# Substitutions in a nanobody against a spider short-chain dehydrogenase

The target is a short-chain dehydrogenase from Araneoidea, possibly just one domain of it.

Target sequence: MAKFLGKVALITGASSGIGAGTAALFASLGCNLSLTGRNSQNLDKVIKDCKKAAGIDNNIFKVIGDVSKESDMKKILESTLNHFGKLDILATL

Starting nanobody, numbered sequentially: QVQLQESGGGSVQPGGSLTLSCAASGYTFNSELMGWFRQAPGKENEGVAAIDTGDGATTYADSVKGRFTISRDNAKDTVYLRMNSLKPEDTAIYYCASLNPLPGAPLYKLYWGQGTQVTVSS

Predicted complex (target, then binder):
Amino acid sequence: MAKFLGKVALITGASSGIGAGTAALFASLGCNLSLTGRNSQNLDKVIKDCKKAAGIDNNIFKVIGDVSKESDMKKILESTLNHFGKLDILATL
Amino acid sequence: QVQLQESGGGSVQPGGSLTLSCAASGYTFNSELMGWFRQAPGKENEGVAAIDTGDGATTYADSVKGRFTISRDNAKDTVYLRMNSLKPEDTAIYYCASLNPLPGAPLYKLYWGQGTQVTVSS
Repeated sequence: MAKFLGKVALITGASSGIGAGTAALFASLGCNLSLTGRNSQNLDKVIKDCKKAAGIDNNIFKVIGDVSKESDMKKILESTLNHFGKLDILATL
Repeated sequence: QVQLQESGGGSVQPGGSLTLSCAASGYTFNSELMGWFRQAPGKENEGVAAIDTGDGATTYADSVKGRFTISRDNAKDTVYLRMNSLKPEDTAIYYCASLNPLPGAPLYKLYWGQGTQVTVSS
């Protein structure tokens, strides 16, 4: 699965169960992650799990926001692009 | 665009077996990765199994290794999850997911099914 190495994945709802599981999967495939959710402490826990799953020091970016709000979703996308310079994978719930 | 339809869920006794199916339709011709996730009340949610549609490589959560097998029908855009030796802890809603190219953009999107309930109890 080397074809995912270095790709940038935006995971929405990353502090929730399915979002957290999705983040860990893409981390294990070698992706750099933009993780968004409403709870910063829950996202910090997910980041720790993703670093463990990756086995490497991949780049994980945290963005707080509510994806049900169009203005927040625009800011999340802009922040992800500003941080990584690209976006390859979109995982939304 | 992409639609995923899970089937095969139901109730079984501990030690039983079920096979879940996920049929993909719409603009599905070049799926890159397909897999299964599960959501159980009061438990950590997890990815269960995934299959790379190019080289057939598989990955499994530690909690299901040796009991679950993911496979793909090369003639159809369908993946299966064969679940053996089921435990009450496997009770969850199981979701199929597929990673597909988004038409008109250099971007992949992860698509989700609606979920199918698996219940393991006496």

All structures and outcomes here are computed rather than measured, so real binding may differ.

## Round 1: Glu32→Ser, Leu33→Pro, Leu99→Phe

Is this variant predicted to retain less affinity than the starting nanobody?

Result: Yes, far less.

In the starting binder, CDR1's Glu32 forms a salt bridge and a backbone hydrogen bond with target Lys3, while Leu33 rests against target Met1 and Phe4. Leu99, in CDR3, meets the target's hydrophobic Phe4, Phe26 and Ile89. The variant cannot be placed reliably, and no single substitution can be blamed.

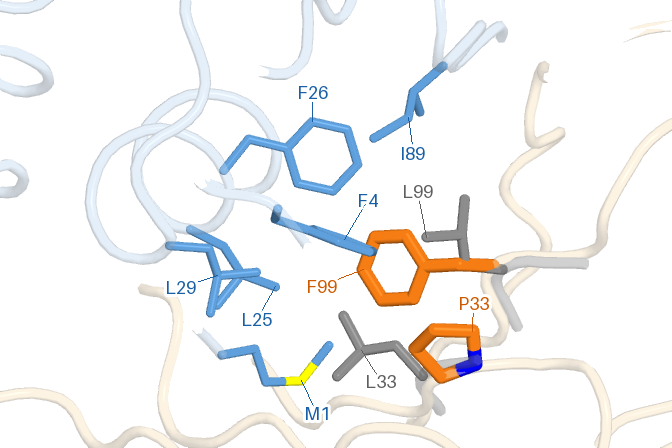
Leu99→Phe and Leu33→Pro near target Met1, Phe4, Phe26 and Ile89, with old side chains gray, new ones orange and target residues blue. Dashes in these pictures mark polar contacts in a single prediction; the text counts only contacts that most of the models share.

## Round 2: Asp52→Asn, Leu99→Arg, Leu107→Met

Does predicted binding rise with these substitutions?

Result: No, it falls sharply.

The binder's Asp52, in CDR2, pairs with target Lys3, and CDR3's Leu107 lies against target Leu87 and Asp88. Removing one charge while putting another into Leu99's greasy surroundings could both be costly, but no dependable pose emerges to check this.

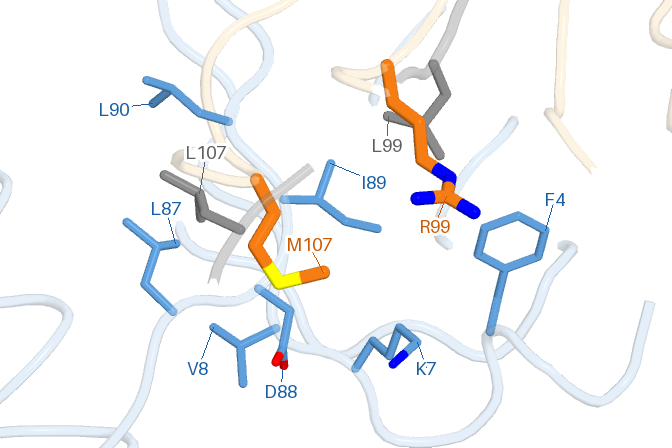
Leu99→Arg and Leu107→Met, laid onto the earlier pose, near target Phe4, Leu87, Asp88 and Ile89.

## Round 3: Leu110→Thr

How does this variant compare with the current lead, still the starting nanobody?

Result: It probably underperforms the lead.

Leu110, in CDR3, contacts target Phe26 and Ala91, and its backbone hydrogen-bonds to that of target Leu90. Threonine is shorter and more polar, so it likely covers this patch poorly, though the variant's placement is uncertain.

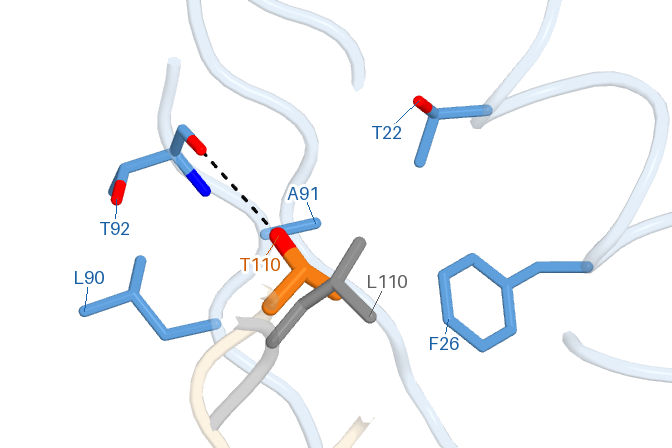
Leu110→Thr near target Thr22, Phe26, Leu90 and Ala91.

## Round 4: Leu110→Gly

Is this a predicted gain-of-affinity substitution?

Result: No, modelled affinity drops steeply.

Glycine removes the side chain that reached target Phe26 and Ala91 and makes the backbone more flexible. Again there is no trustworthy pose, but a larger loss than with threonine suggests that nonpolar bulk matters here.

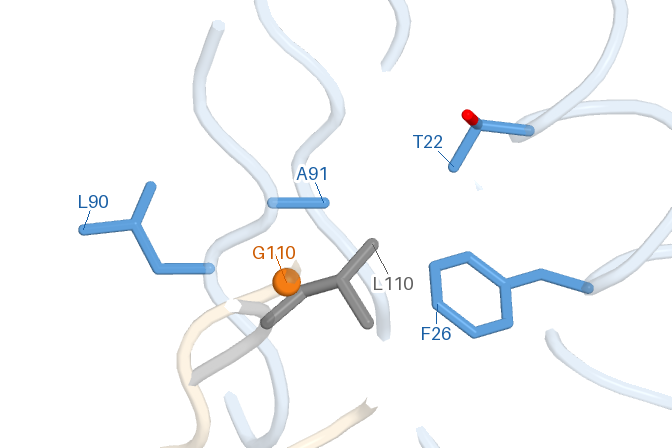
Leu110→Gly near target Thr22, Phe26, Leu90 and Ala91.

## Round 5: Leu107→Pro

Does proline make this a better or a worse binder in the model?

Result: A worse binder.

Leu107 leans on target Leu87 and Asp88, just before the binder's Tyr108 pairs its backbone with target Asp88 and Leu90. Proline's rigid ring might distort that stretch, although no clear binding mode is available to show it.

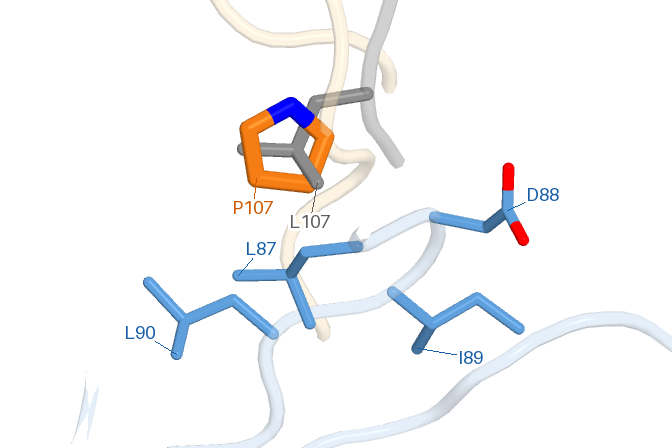
Leu107→Pro near target Leu87, Asp88, Ile89 and Leu90.

## Round 6: Asp52→Tyr, Leu107→Gln, Leu110→Ile

Is this variant expected to bind better or worse than the current lead?

Result: Much worse.

It gives up the charge facing target Lys3, puts a polar group beside target Leu87, and reshapes the side chain against target Phe26. The model finds no convincing arrangement, and the three effects cannot be separated.

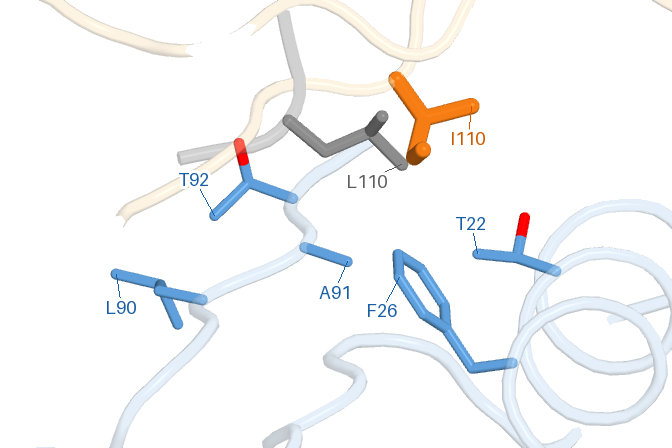
Leu110→Ile near target Thr22, Phe26, Leu90 and Ala91.

## Round 7: Asp55→Glu

Does this variant retain less predicted affinity than the current lead?

Result: No, it retains about the same.

Asp55, in CDR2, only grazes target Met1, and glutamate makes no lasting contact. Binder Leu107 picks up target Leu90, to no evident benefit. Position 55 seems peripheral, and the lead stays unchanged.

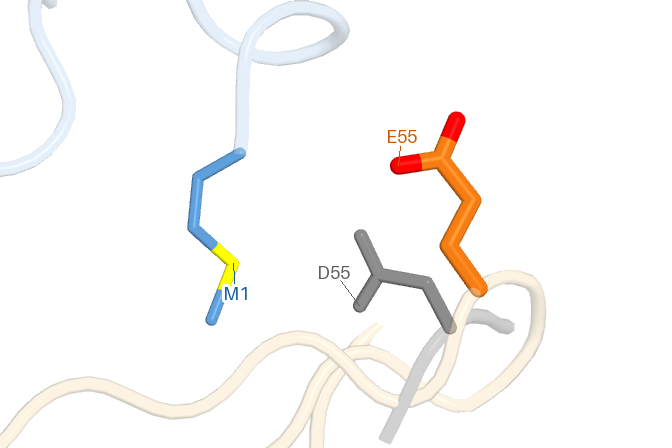
Asp55→Glu near target Met1.

## Round 8: Tyr108→Met

Does computed binding rise with methionine here?

Result: Yes, it rises, and this variant becomes the current lead.

Tyr108 holds the target through backbone hydrogen bonds to Asp88 and Leu90. Methionine keeps those and adds packing against target Lys7 and Ile89. A flexible, unbranched side chain may fit beside the target's strand more easily than a ring.

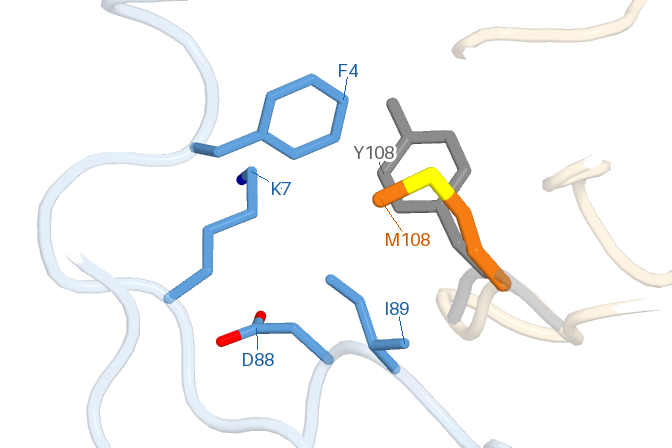
Tyr108→Met near target Phe4, Lys7, Asp88 and Ile89.

## Round 9: Leu107→Tyr

How does this variant fare against the current lead?

Result: It probably matches the lead.

In the lead, Leu107 touches target Leu87, Asp88, Ile89 and Leu90. Tyrosine keeps all but Ile89, suggesting that a ring can do much the same job here. Leucine stays.

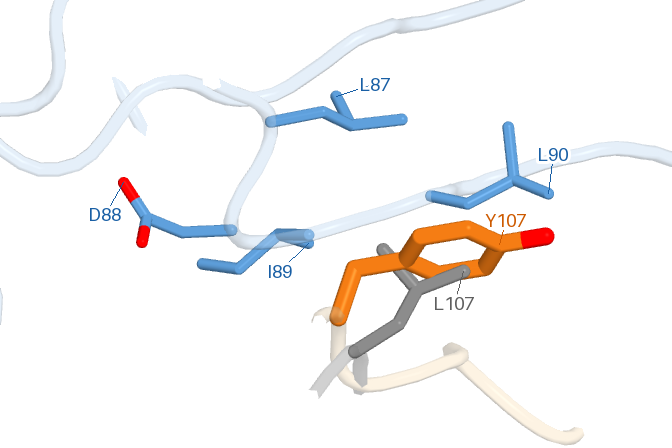
Leu107→Tyr near target Leu87, Asp88, Ile89 and Leu90.

## Round 10: Leu99→Val

Does valine bring a predicted gain in affinity?

Result: No, it is expected to reduce affinity.

Leu99 spans target Phe4, Phe26 and Ile89, whereas the shorter valine reaches only Phe26. Binder Leu110 gains a contact with target Thr22, apparently too little to compensate. Reach seems to matter as well as hydrophobicity.

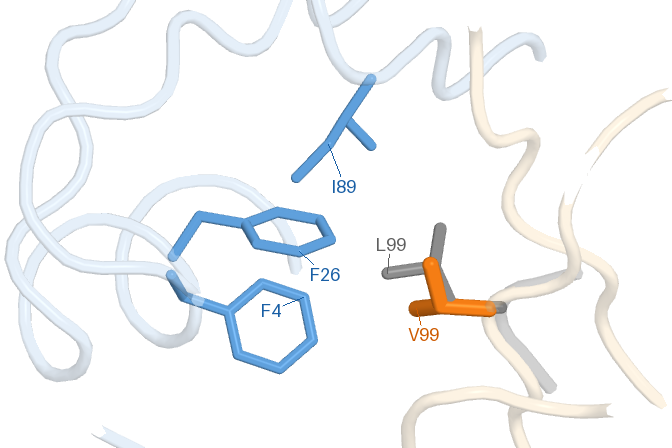
Leu99→Val near target Phe4, Phe26 and Ile89.

## Round 11: Gly54→Tyr

Does tyrosine here give a better or a worse predicted binder?

Result: Neither; it stays comparable.

Gly54, in CDR2, just brushes target Lys3, and tyrosine does no more. There appears to be room for a ring but little for it to grip, so it is not kept.

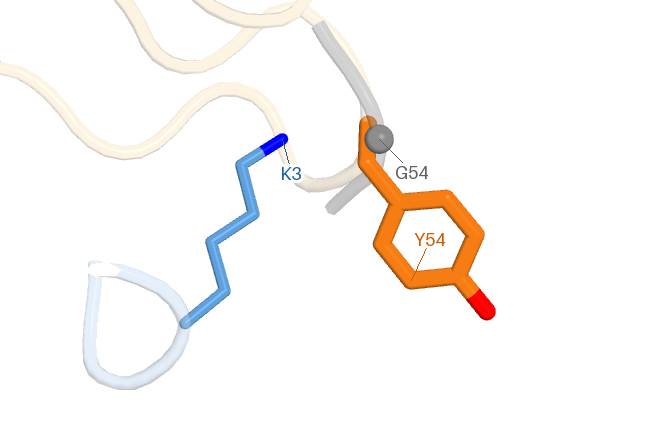
Gly54→Tyr near target Lys3.

## Round 12: Glu32→Leu, Ile51→Thr, Leu99→Asn

Do these leave modelled binding better or worse than the current lead's?

Result: Far worse.

Leucine cannot replace Glu32's salt bridge to target Lys3, and polar asparagine is an unlikely partner for target Phe4, Phe26 and Ile89. CDR2's Ile51 had only skimmed target Met1. With the variant's position unresolved, the individual costs are unknown.

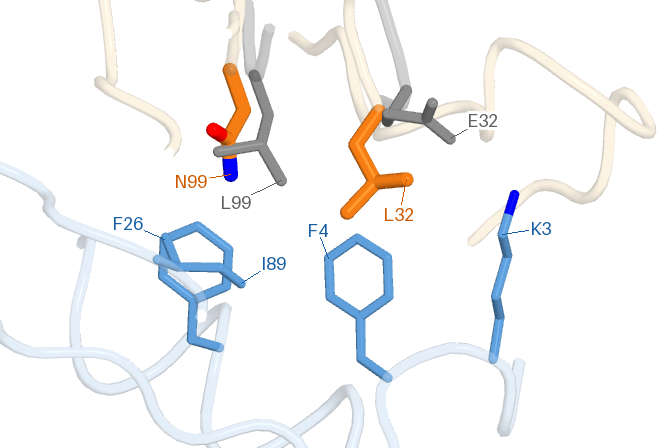
Leu99→Asn and Glu32→Leu near target Lys3, Phe4, Phe26 and Ile89.

## Round 13: Leu110→Phe

Is this variant expected to retain less affinity than the current lead?

Result: No, it holds more and takes over as lead.

Phenylalanine preserves leucine's contacts with target Phe26 and Ala91 and the backbone bond to target Leu90, while also reaching target Thr22. The binder's framework Trp112 now hydrogen-bonds to that threonine and packs against target Ala91 and Thr92. Together with the threonine and glycine results, this suggests that a large nonpolar group best fills the space between the target's helix and strand.

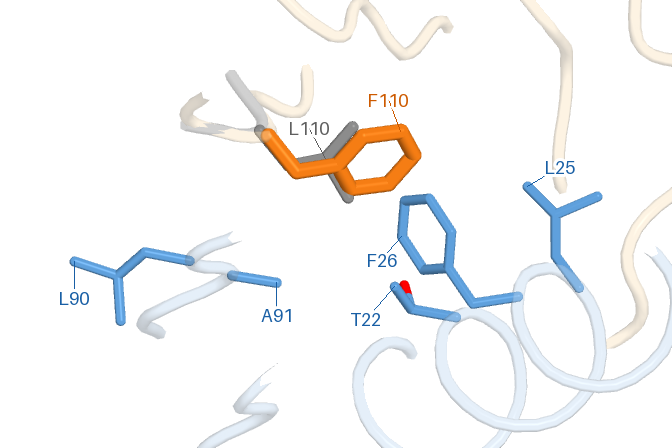
Leu110→Phe near target Thr22, Leu25, Phe26 and Ala91.

## Round 14: Glu32→Asp

Does predicted binding rise with the shorter acid?

Result: No, it falls.

Aspartate keeps the backbone hydrogen bond to target Lys3 but loses the salt bridge, probably for lack of reach. Elsewhere, binder Phe110 gains target Leu25, while framework Asn45 loses target Gly21.

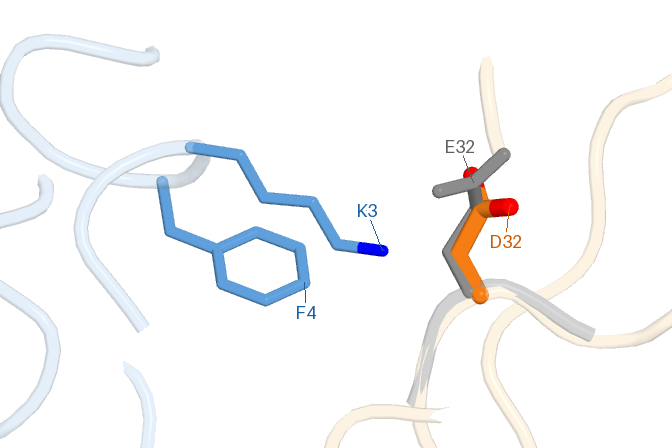
Glu32→Asp near target Lys3 and Phe4.

## Round 15: Leu33→Tyr

How does this variant measure up to the current lead?

Result: It probably underperforms the lead by a wide margin.

Leucine sits against target Met1 and Phe4, but tyrosine meets Lys3 and Phe4 instead. Binder Glu32 loses both links to target Lys3, and framework Phe37 leaves target Gly21, although Leu107 gains target Leu90. The bulky ring seems to push the interface out of alignment.

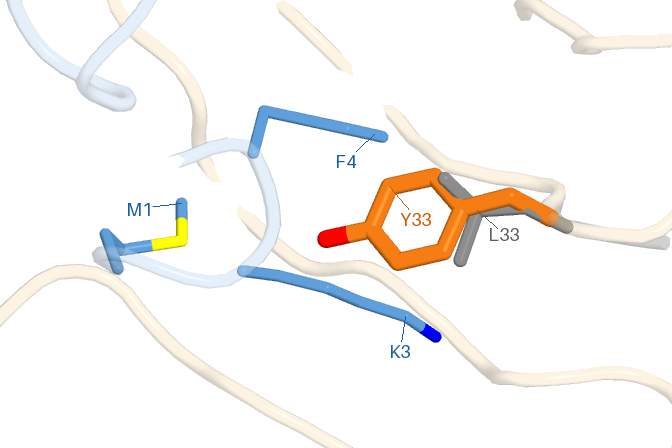
Leu33→Tyr near target Met1, Lys3 and Phe4, with the old binder laid onto the new pose.

## Round 16: Met108→Phe

Is this a gain-of-affinity substitution in the model?

Result: No, it reduces predicted affinity.

The backbone bonds to target Asp88 and Leu90 survive, but methionine's packing against target Lys7 and Ile89 disappears. Like the original tyrosine, this ring appears poorly suited to the spot.

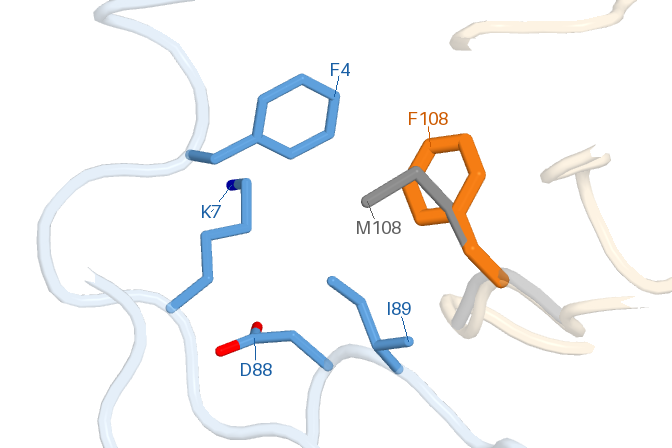
Met108→Phe near target Phe4, Lys7, Asp88 and Ile89.

## Round 17: Phe29→Ser, Gly54→Asp, Met108→Ala

Do these make a better or a worse predicted binder?

Result: A better binder, which becomes the current lead.

Asp54 forms a salt bridge to target Lys3, which glycine hardly touched, while binder Glu32 loses its own bridge to that lysine. Ala108 keeps the backbone bonds but gives up target Lys7 and Ile89, so that packing is evidently dispensable in this combination. Position 29, in CDR1, has no consistent target contact before or after. The new charge pair may help, but no substitution can be credited alone.

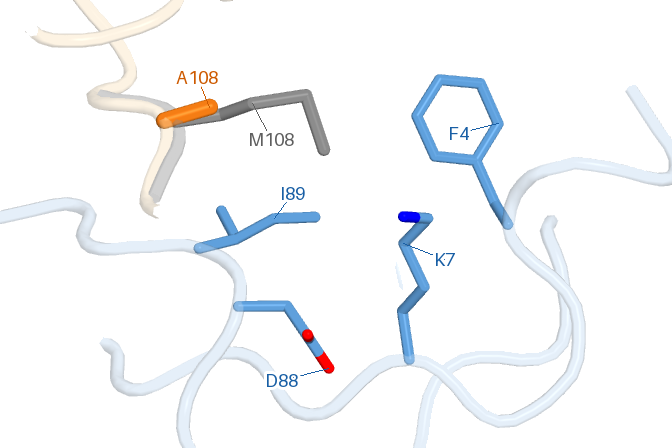
Met108→Ala near target Phe4, Lys7, Asp88 and Ile89.

## Round 18: Leu107→Arg

Is arginine expected to leave binding better or worse than the current lead's?

Result: Worse.

Leucine's packing against target Leu87, Asp88 and Ile89 gives way to a backbone hydrogen bond with Asp88 and a positive charge close to target Lys7. Binder Pro106 picks up target Leu87 and Leu90, but repulsion and lost packing likely outweigh these gains.

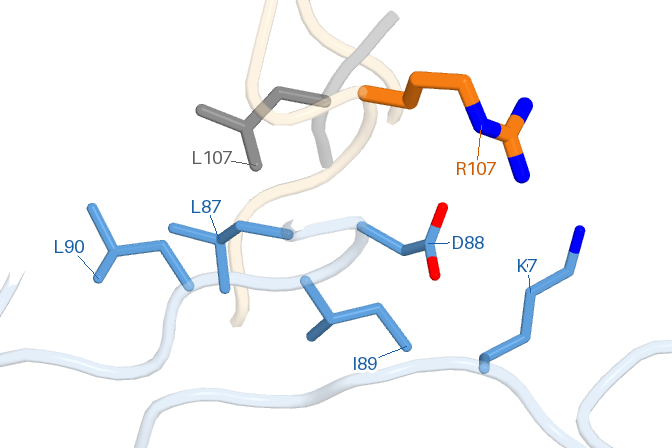
Leu107→Arg near target Lys7, Leu87, Asp88 and Ile89.

## The best design

The round 17 variant is the best overall, with a confidently modelled interface and far better predicted binding than the start. It carries Phe29→Ser, Gly54→Asp, Tyr108→Ala (by way of methionine) and Leu110→Phe.

Final sequence: QVQLQESGGGSVQPGGSLTLSCAASGYTSNSELMGWFRQAPGKENEGVAAIDTDDGATTYADSVKGRFTISRDNAKDTVYLRMNSLKPEDTAIYYCASLNPLPGAPLAKFYWGQGTQVTVSS

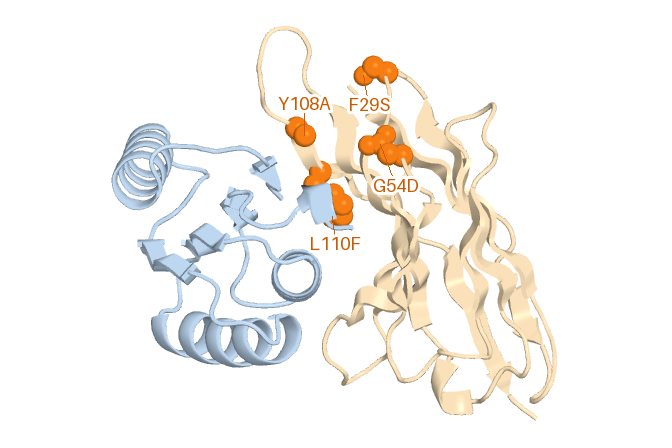
The whole final complex, with the target pale blue, the binder pale orange and the side chains that differ from the start as orange spheres.

## What this target wants

The predictions favor a CDR3 that pairs its backbone with target Asp88 and Leu90, through binder positions 108 and 110, and covers the neighboring hydrophobic surface. That means phenylalanine at 110 against target Thr22, Phe26 and Ala91, leucine at 99 reaching target Phe4 and Ile89, and leucine or tyrosine at 107. Position 108 takes methionine or, in the final combination, alanine.

Around target Lys3, they favor acidic binder residues: Asp52 and Asp54 form salt bridges, and Glu32 supplies a backbone hydrogen bond. Binder Leu33 covers target Met1 and Phe4. Framework Phe37, Asn45, Tyr95 and Trp112 meet the target between Gly17 and Leu25, though none was varied.

The predictions argue against small or polar residues at binder position 110, shortening 99 or 32, tyrosine at 33, aromatic rings at 108, and proline or arginine at 107.